Tuning a nanobody against an archaeal Roadblock/LAMTOR2 protein

The target was a Roadblock/LAMTOR2 domain-containing protein from Archaea, possibly just one domain of it.

Target sequence: MKPGEAIKIRGIIGAGIFDVSGRLITYSSKTLTPEQADSTAMLCGTVYNLIGSIASLYSRFCGLRMDPVRRIDIYSSDFAISLMCSSRGCAGIIYNVNEIGKEKVEELLEGMVESIE

Starting nanobody: QVQLVESGGGLVQAGGSLRLSCAASESDDSIKSVGWFRQAPGPEREFVATIFLRSGSTYYRNSVKGRFTISRDNAKNTVYLQMNNMKPEDTAVYYCAANLTYSYGDESAYDYWGQGTQVTVSS

Predicted complex (target, then binder):
């Protein structure tokens, strides 16, 4: 699934593909300017790397395997950012939590990550 | 109904320069960006460059960054792709495309497409 296809689904505000360093590769949104999308990708990459480091440390300290991180969700009352990464890159979705559920968003993220070349 | 017409394609020697033009049939304030895609023999078009019309921000495929420059002339409803230091791998049909959403790099987001112009780089 590509970002342009994802934004056609009700509740999806923006969708993008970025690398683990937070460089935006492709995106689509009805409302996010490219500068906003670039900043969002940088934030997502930073969060992914930070949370990944914490998960690795916690795994060693507590013996509970928390790495690699499968999914990160950042929720507010009305909107969320969710991301998922693989060895090929990362997918992110910005959405309205009142219009689309987290299980559907996970399905979309999986489809987007699998489409990364 | 906006129509896009590419021009400026042709034959150029490696290391040479070429400028493509994408003229729109009319002004349309709902268009968010104009970009260039290219297709060598094979099934997939690849992103080349995009310019966002409101901000003037530009985005490029890594392999053309520093060699290609996208720009616009609002008075003529025209977007240009200046291609410098051209290489044989730049040989392709170049397509101009416009979208009504904010997007770059994703051909599925583009609503209007030109007919294409052939660019051939000889060694």

The site on the target comprised the N-terminal region (K2 to K8), a strand (I25 to S29) with flanking loops, and a helix bearing P34, E35 and D38. Numbering is sequential along each chain, including the nanobody. Structures and binding outcomes were all computed, with nothing measured. Each candidate carried mutations in the nanobody and was compared with the reference, the best design so far.

1. Y59R/Y104F changed tyrosines in CDR2 and CDR3 that both hydrogen-bonded to target D38. Under these mutations, predicted binding was better, and the candidate became the reference. R59 formed a salt bridge with D38, while F104 lay along target L24 to Y27, keeping the backbone hydrogen bond to Y27. Plausibly, arginine suited the carboxylate and phenylalanine the strand.

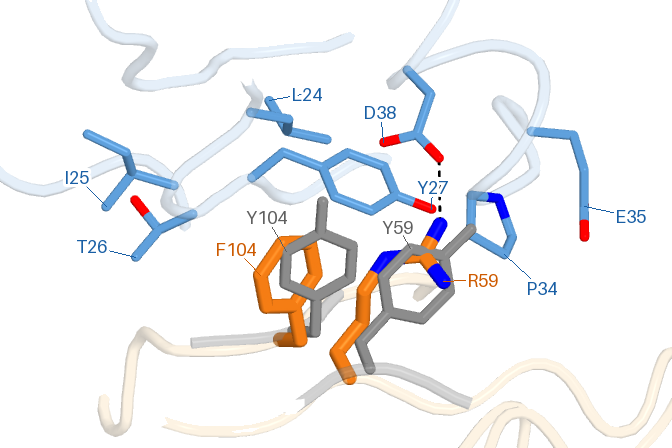
Y104F and Y59R near target L24 to Y27 and D38, with old side chains gray, new ones orange and target residues blue. Here and below, any dashes link polar atoms that lie close in one sampled model; the text follows the consensus of the predictions, so the two can differ.

2. Y102F/S108T altered CDR3, where Y102 rested against target Y27 and T31 to P34, and S108 only grazed the N-terminal region. Predicted binding held, so the reference stayed. F102 added target K30 and kept its backbone bond to S29, while T108 touched K2. The tyrosine hydroxyl seemed dispensable.

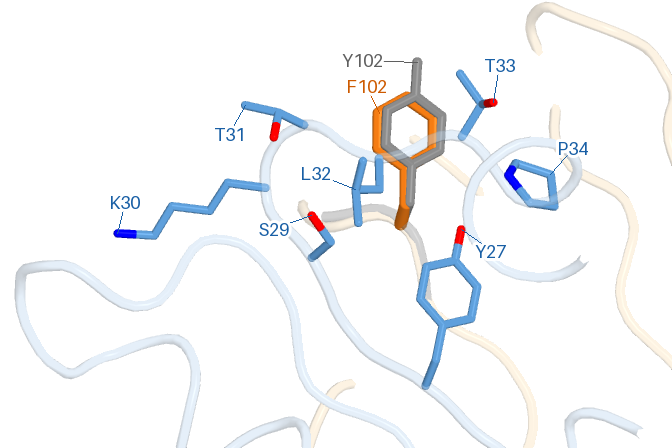
Y102F beside target Y27 and S29 to P34.

3. T101S/F104W changed a threonine contacting target I7 and K30, and the phenylalanine on the strand. The candidate was predicted to bind far more loosely than the reference. No reliable pose emerged. Losing a methyl group or accommodating a larger ring could have been responsible.

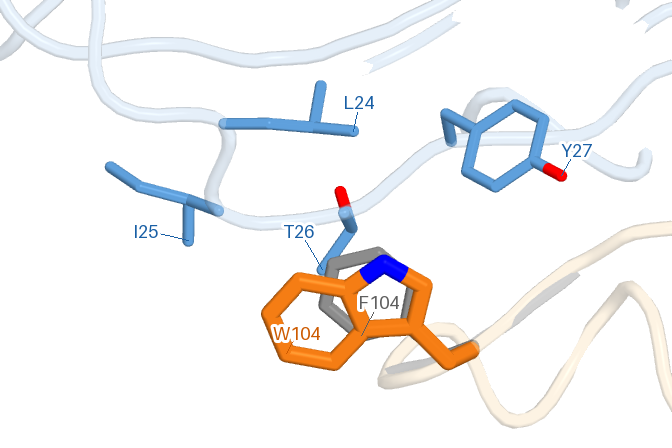
F104W with target L24 to Y27.

4. T101I/Y102F changed the same threonine and the tyrosine against the target's loop. In the prediction this was a gain for binding, and both were carried forward. I101 still touched target I7 and K30, F102 added K30, and binder D106 gained a backbone bond to target T26. Since Y102F had appeared in a neutral pair, isoleucine's larger nonpolar surface was the likelier, though unproven, cause.

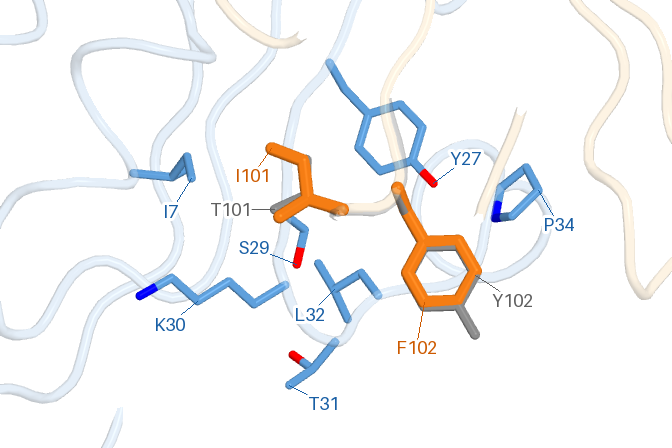
Y102F and T101I near target I7, Y27 and S29 to L32.

5. F52L/S108Y replaced the CDR2 ring resting on target P34 and the serine skimming the N-terminal region. Under this pair, modelled binding was far worse. The nanobody had no dependable placement, perhaps because proline favors an aromatic partner or because tyrosine crowded position 108.

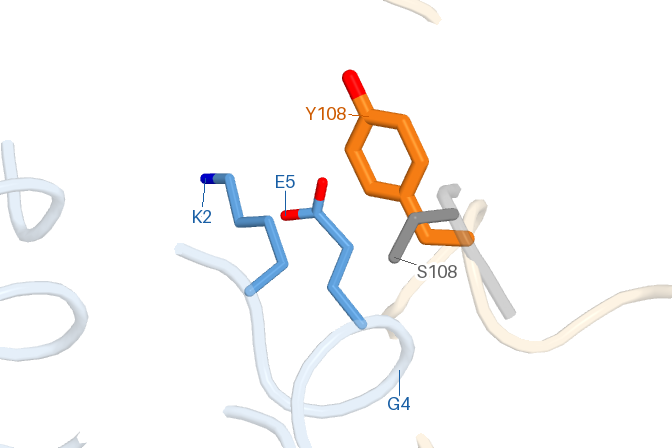
S108Y near target K2, G4 and E5.

6. N99E/F102Y changed a CDR3 asparagine without steady target contact and the ring against the target's loop. Predicted binding worsened sharply. E99 also made no steady contact, and Y102 lost only target K30. Tyrosine had been tolerated earlier, which cast suspicion on the new charge, but the contacts did not explain the drop.

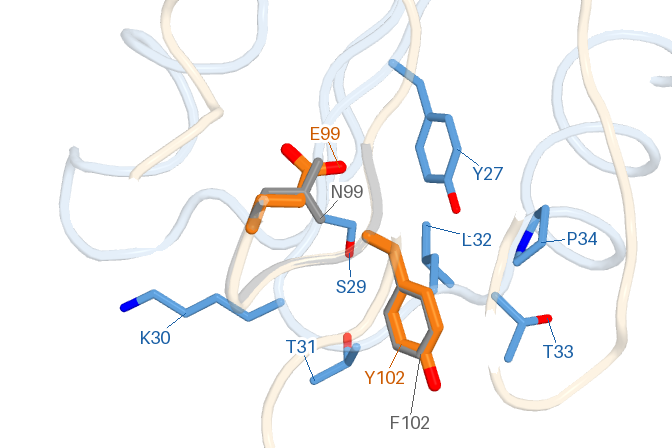
F102Y and N99E, with target Y27 and S29 to P34.

7. R59Y/F102Y/F104R changed the arginine paired with target D38 and the rings on the loop and strand. The candidate was expected to bind much more weakly than the reference. R104 took over the salt bridge but lost target I25 and T26, while Y59 touched only P34. Relocating the charge apparently could not replace the ring's coverage of the strand.

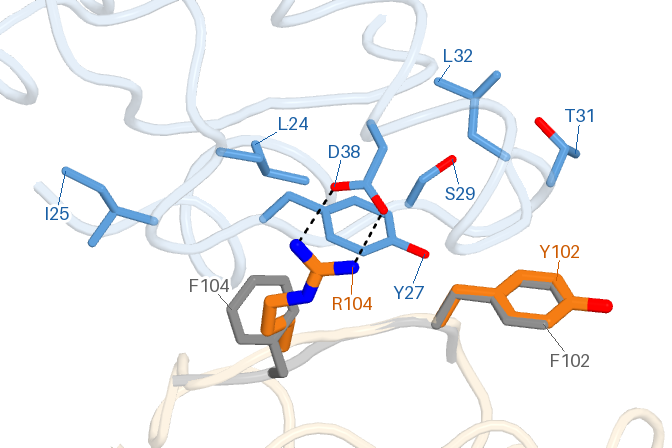
F102Y and F104R near target L24, I25, Y27, L32 and D38.

8. F52Y/F102N altered two rings that both touched target P34, the second also spanning the preceding loop. The computed result was a large loss for binding. Y52 kept its contact. N102 hydrogen-bonded to the target's L32 backbone but lost K30, T31, T33 and P34, suggesting that a polar bond poorly replaced broad packing.

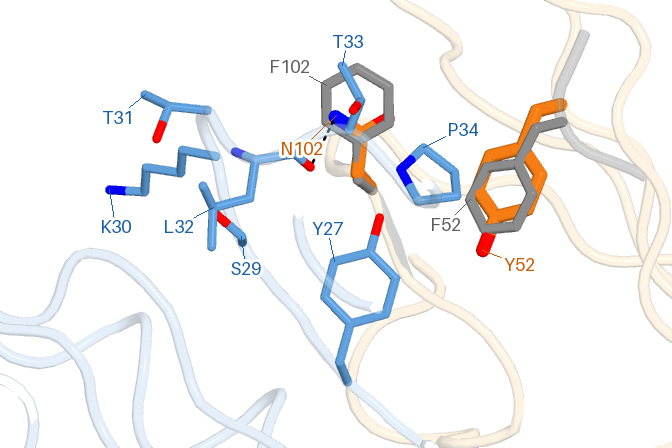
F102N and F52Y beside target Y27 and S29 to P34.

9. F52Y/S55E/G105S changed the ring on target P34, a CDR2 serine grazing E35 and a CDR3 glycine grazing T26. Under these mutations, predicted binding was worse. E55 reached target T33 and P34, and S105 hydrogen-bonded to T26, but binder S57 lost its bond to E35. The added acid may have been unwelcome near that glutamate.

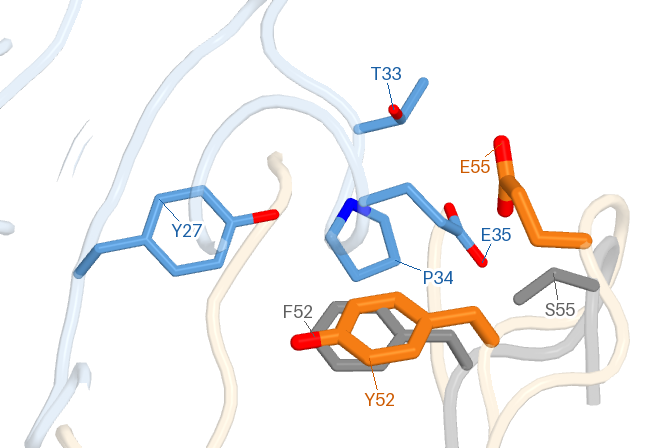
F52Y and S55E near target Y27 and T33 to E35.

10. S33G/S108T/Y110A changed CDR1 and CDR3 residues of which only S108 even brushed the target. Predicted binding improved, making this the reference. T108 contacted target K2 and E5, and the backbone bond to T26 shifted from binder D106 to G105. G33 and A110 made no steady contact. As S108T had appeared in a neutral pair, they may have helped indirectly through loop shape.

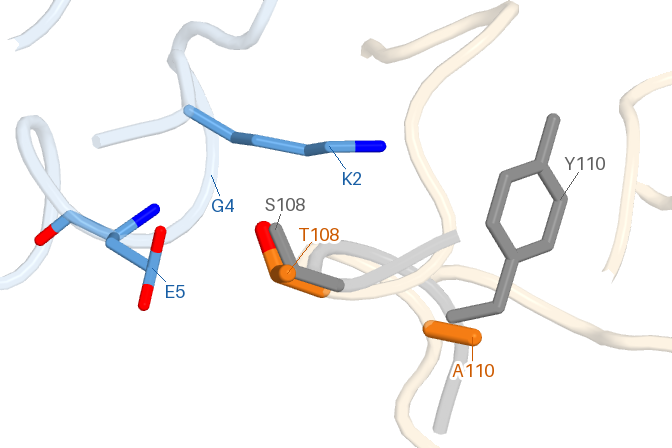
S108T and Y110A, with target K2, G4 and E5.

11. F52A/F102L/F104K removed the rings on the target's P34, loop and strand. The candidate was predicted to be a far looser binder than the reference. It had no trustworthy pose, probably because so much aromatic packing went at once.

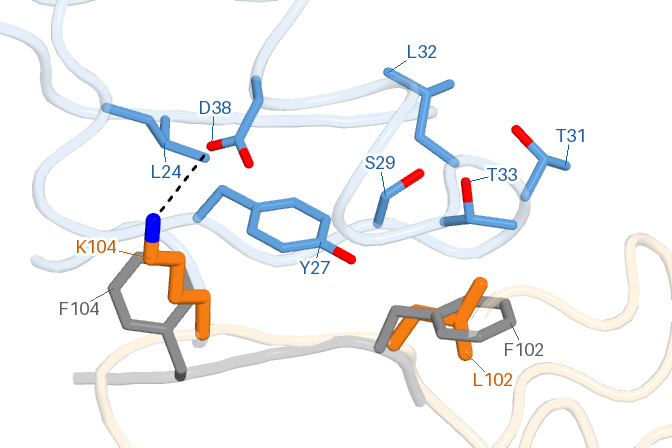
F102L and F104K near target L24, Y27, S29, L32 and D38.

12. D106N/A109N changed an aspartate that touched target K2 and hydrogen-bonded to the G4 backbone, and an alanine skimming G4 and S28. By the model, this was a heavy loss for binding. The pose became uncertain. A carboxylate may suit the exposed backbone amides at a helix start, though crowding at 109 was also possible.

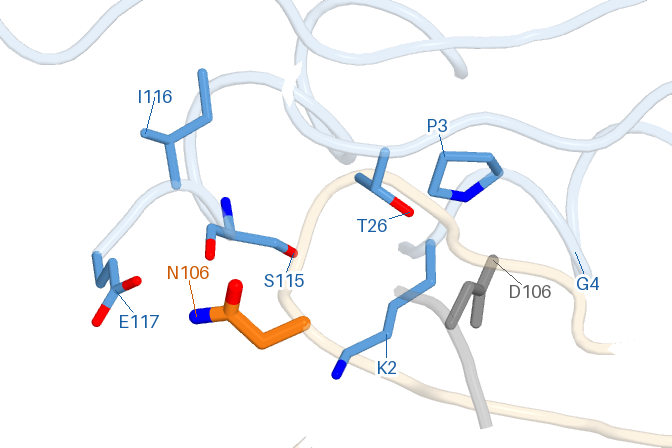
D106N overlaid on the earlier design's pose, near target K2 to G4 and T26.

13. S57F/D106T replaced the CDR2 serine bonded to target E35 and the aspartate bonded to G4. Under this pair, expected binding was far worse. No convincing complex formed. Phenylalanine cannot supply the serine's hydrogen bond and threonine lacks the charge, so either could have mattered.

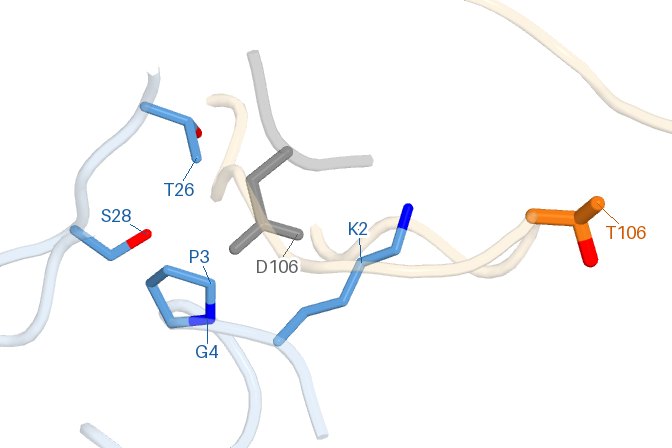
D106T overlaid on the earlier design's pose, with target K2 to G4, T26 and S28.

14. I101P/F102Y/D106L changed CDR3 contacts with the target's I7, loop and G4, respectively. Modelled binding worsened greatly. Placement was unreliable: proline may have distorted CDR3, and leucine's side chain cannot accept a hydrogen bond.

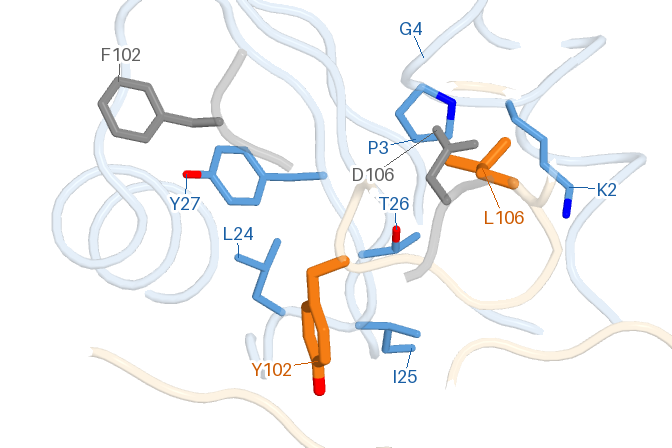
F102Y and D106L overlaid on the earlier design's pose, near target K2 to G4 and L24 to Y27.

15. S103N/F104W/E107L changed a CDR3 serine hydrogen-bonded to target S28 and the Y27 backbone, the neighboring ring, and a glutamate salt-bridged to K2. Predicted affinity fell far below the reference's. The pose was unresolved. Larger side chains may have crowded the strand, and leucine could not pair with lysine's charge.

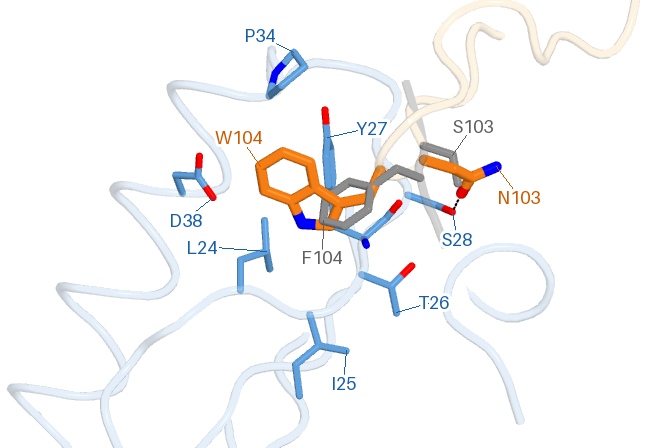
F104W and S103N beside target L24 to S28.

16. S57Y/I101N/F104T altered the partners of target E35, I7 and the strand. The prediction marked this as a loss for binding. Y57 hydrogen-bonded to target D38, and N101 still touched I7 and K30. T104 kept Y27 but lost L24 to T26, so reduced nonpolar packing probably outweighed the new bond.

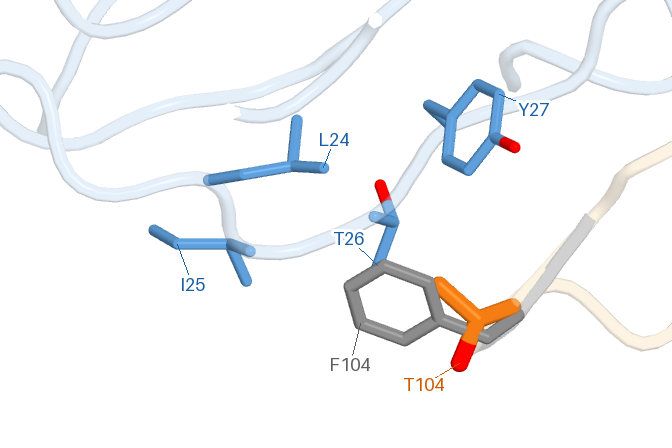
F104T against target L24 to Y27.

17. F52V/R59H changed the CDR2 partners of target P34 and D38. Under these mutations, computed binding was far worse. V52 still touched P34, but H59 scarcely reached P34 or D38. Shorter and mostly uncharged, histidine seemed unable to sustain the salt bridge, and the missing ring may also have counted.

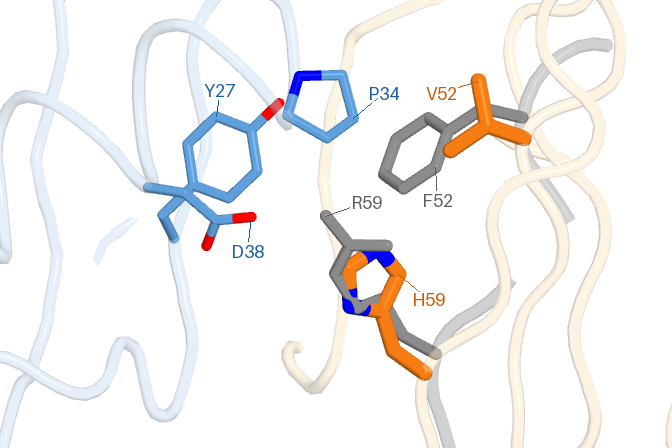
R59H and F52V near target Y27, P34 and D38.

18. S57R/S103L replaced the serines hydrogen-bonded to target E35 and to the strand. Predicted binding worsened steeply. R57 gained a salt bridge with E35, but L103 merely touched target S28, losing the hydrogen bonds. The small hydroxyl at 103 was probably worth more than the new charge pair.

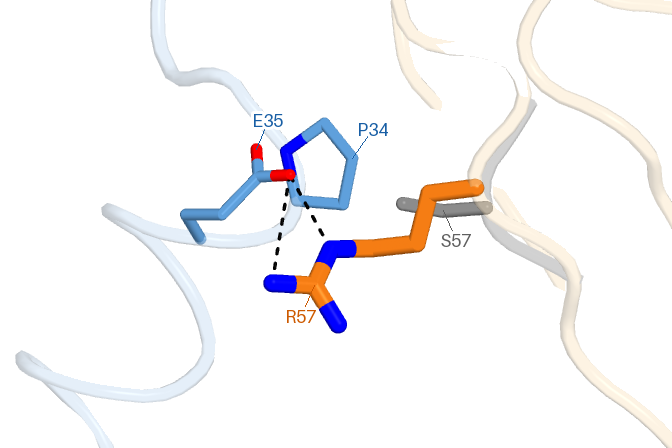
S57R beside target P34 and E35.

19. F102K/S103T/F104M rewrote the CDR3 segment bonded to the target's strand. The candidate was expected to be far looser than the reference. No pose could be assigned with confidence, plausibly because flexible side chains replaced both rings and a branched one replaced serine.

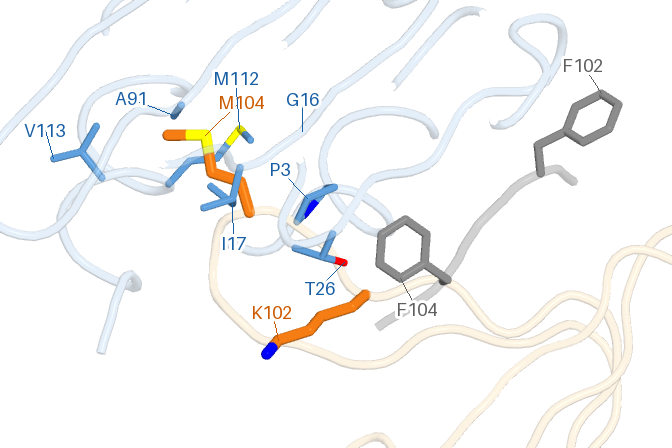
F102K and F104M overlaid on the earlier design's pose, with target P3, G16, I17 and T26.

The best design was candidate 10, carrying S33G/Y59R/T101I/Y102F/Y104F/S108T/Y110A. It was predicted to bind far better than the starting nanobody, with a confidently modelled interface.

Final nanobody: QVQLVESGGGLVQAGGSLRLSCAASESDDSIKGVGWFRQAPGPEREFVATIFLRSGSTRYRNSVKGRFTISRDNAKNTVYLQMNNMKPEDTAVYYCAANLIFSFGDETAADYWGQGTQVTVSS

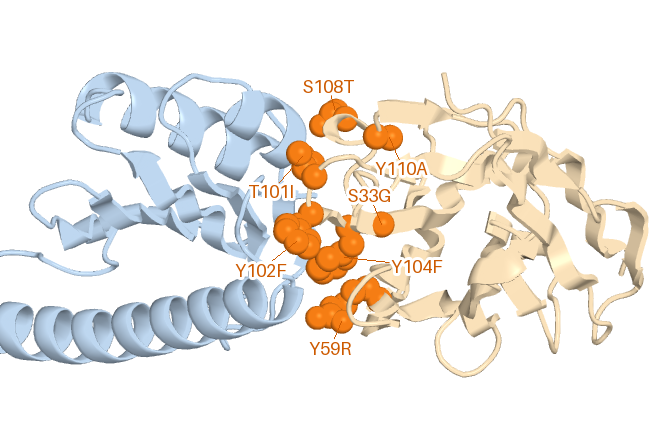
The final complex, with the target pale blue, the nanobody pale orange and mutated side chains as orange spheres.

The predictions favored a CDR3 that hydrogen-bonded along the target's strand, with nonpolar isoleucine at binder position 101, an aromatic ring at 102, serine at 103 and phenylalanine at 104. Binder D106 and E107 supplied acids for the target's N-terminal region, with T108 alongside. In CDR2, the preferred arrangement put F52 on target P34, S57 at E35 and R59 at D38.

Because mutations came in groups, these preferences remained inferences. The predictions argued against removing the rings, enlarging 103, using tryptophan at 104, neutralizing 106, or adding acids at 55 or 99. They also disfavored buying a new polar contact at the cost of established packing or hydrogen bonds along the strand and loop.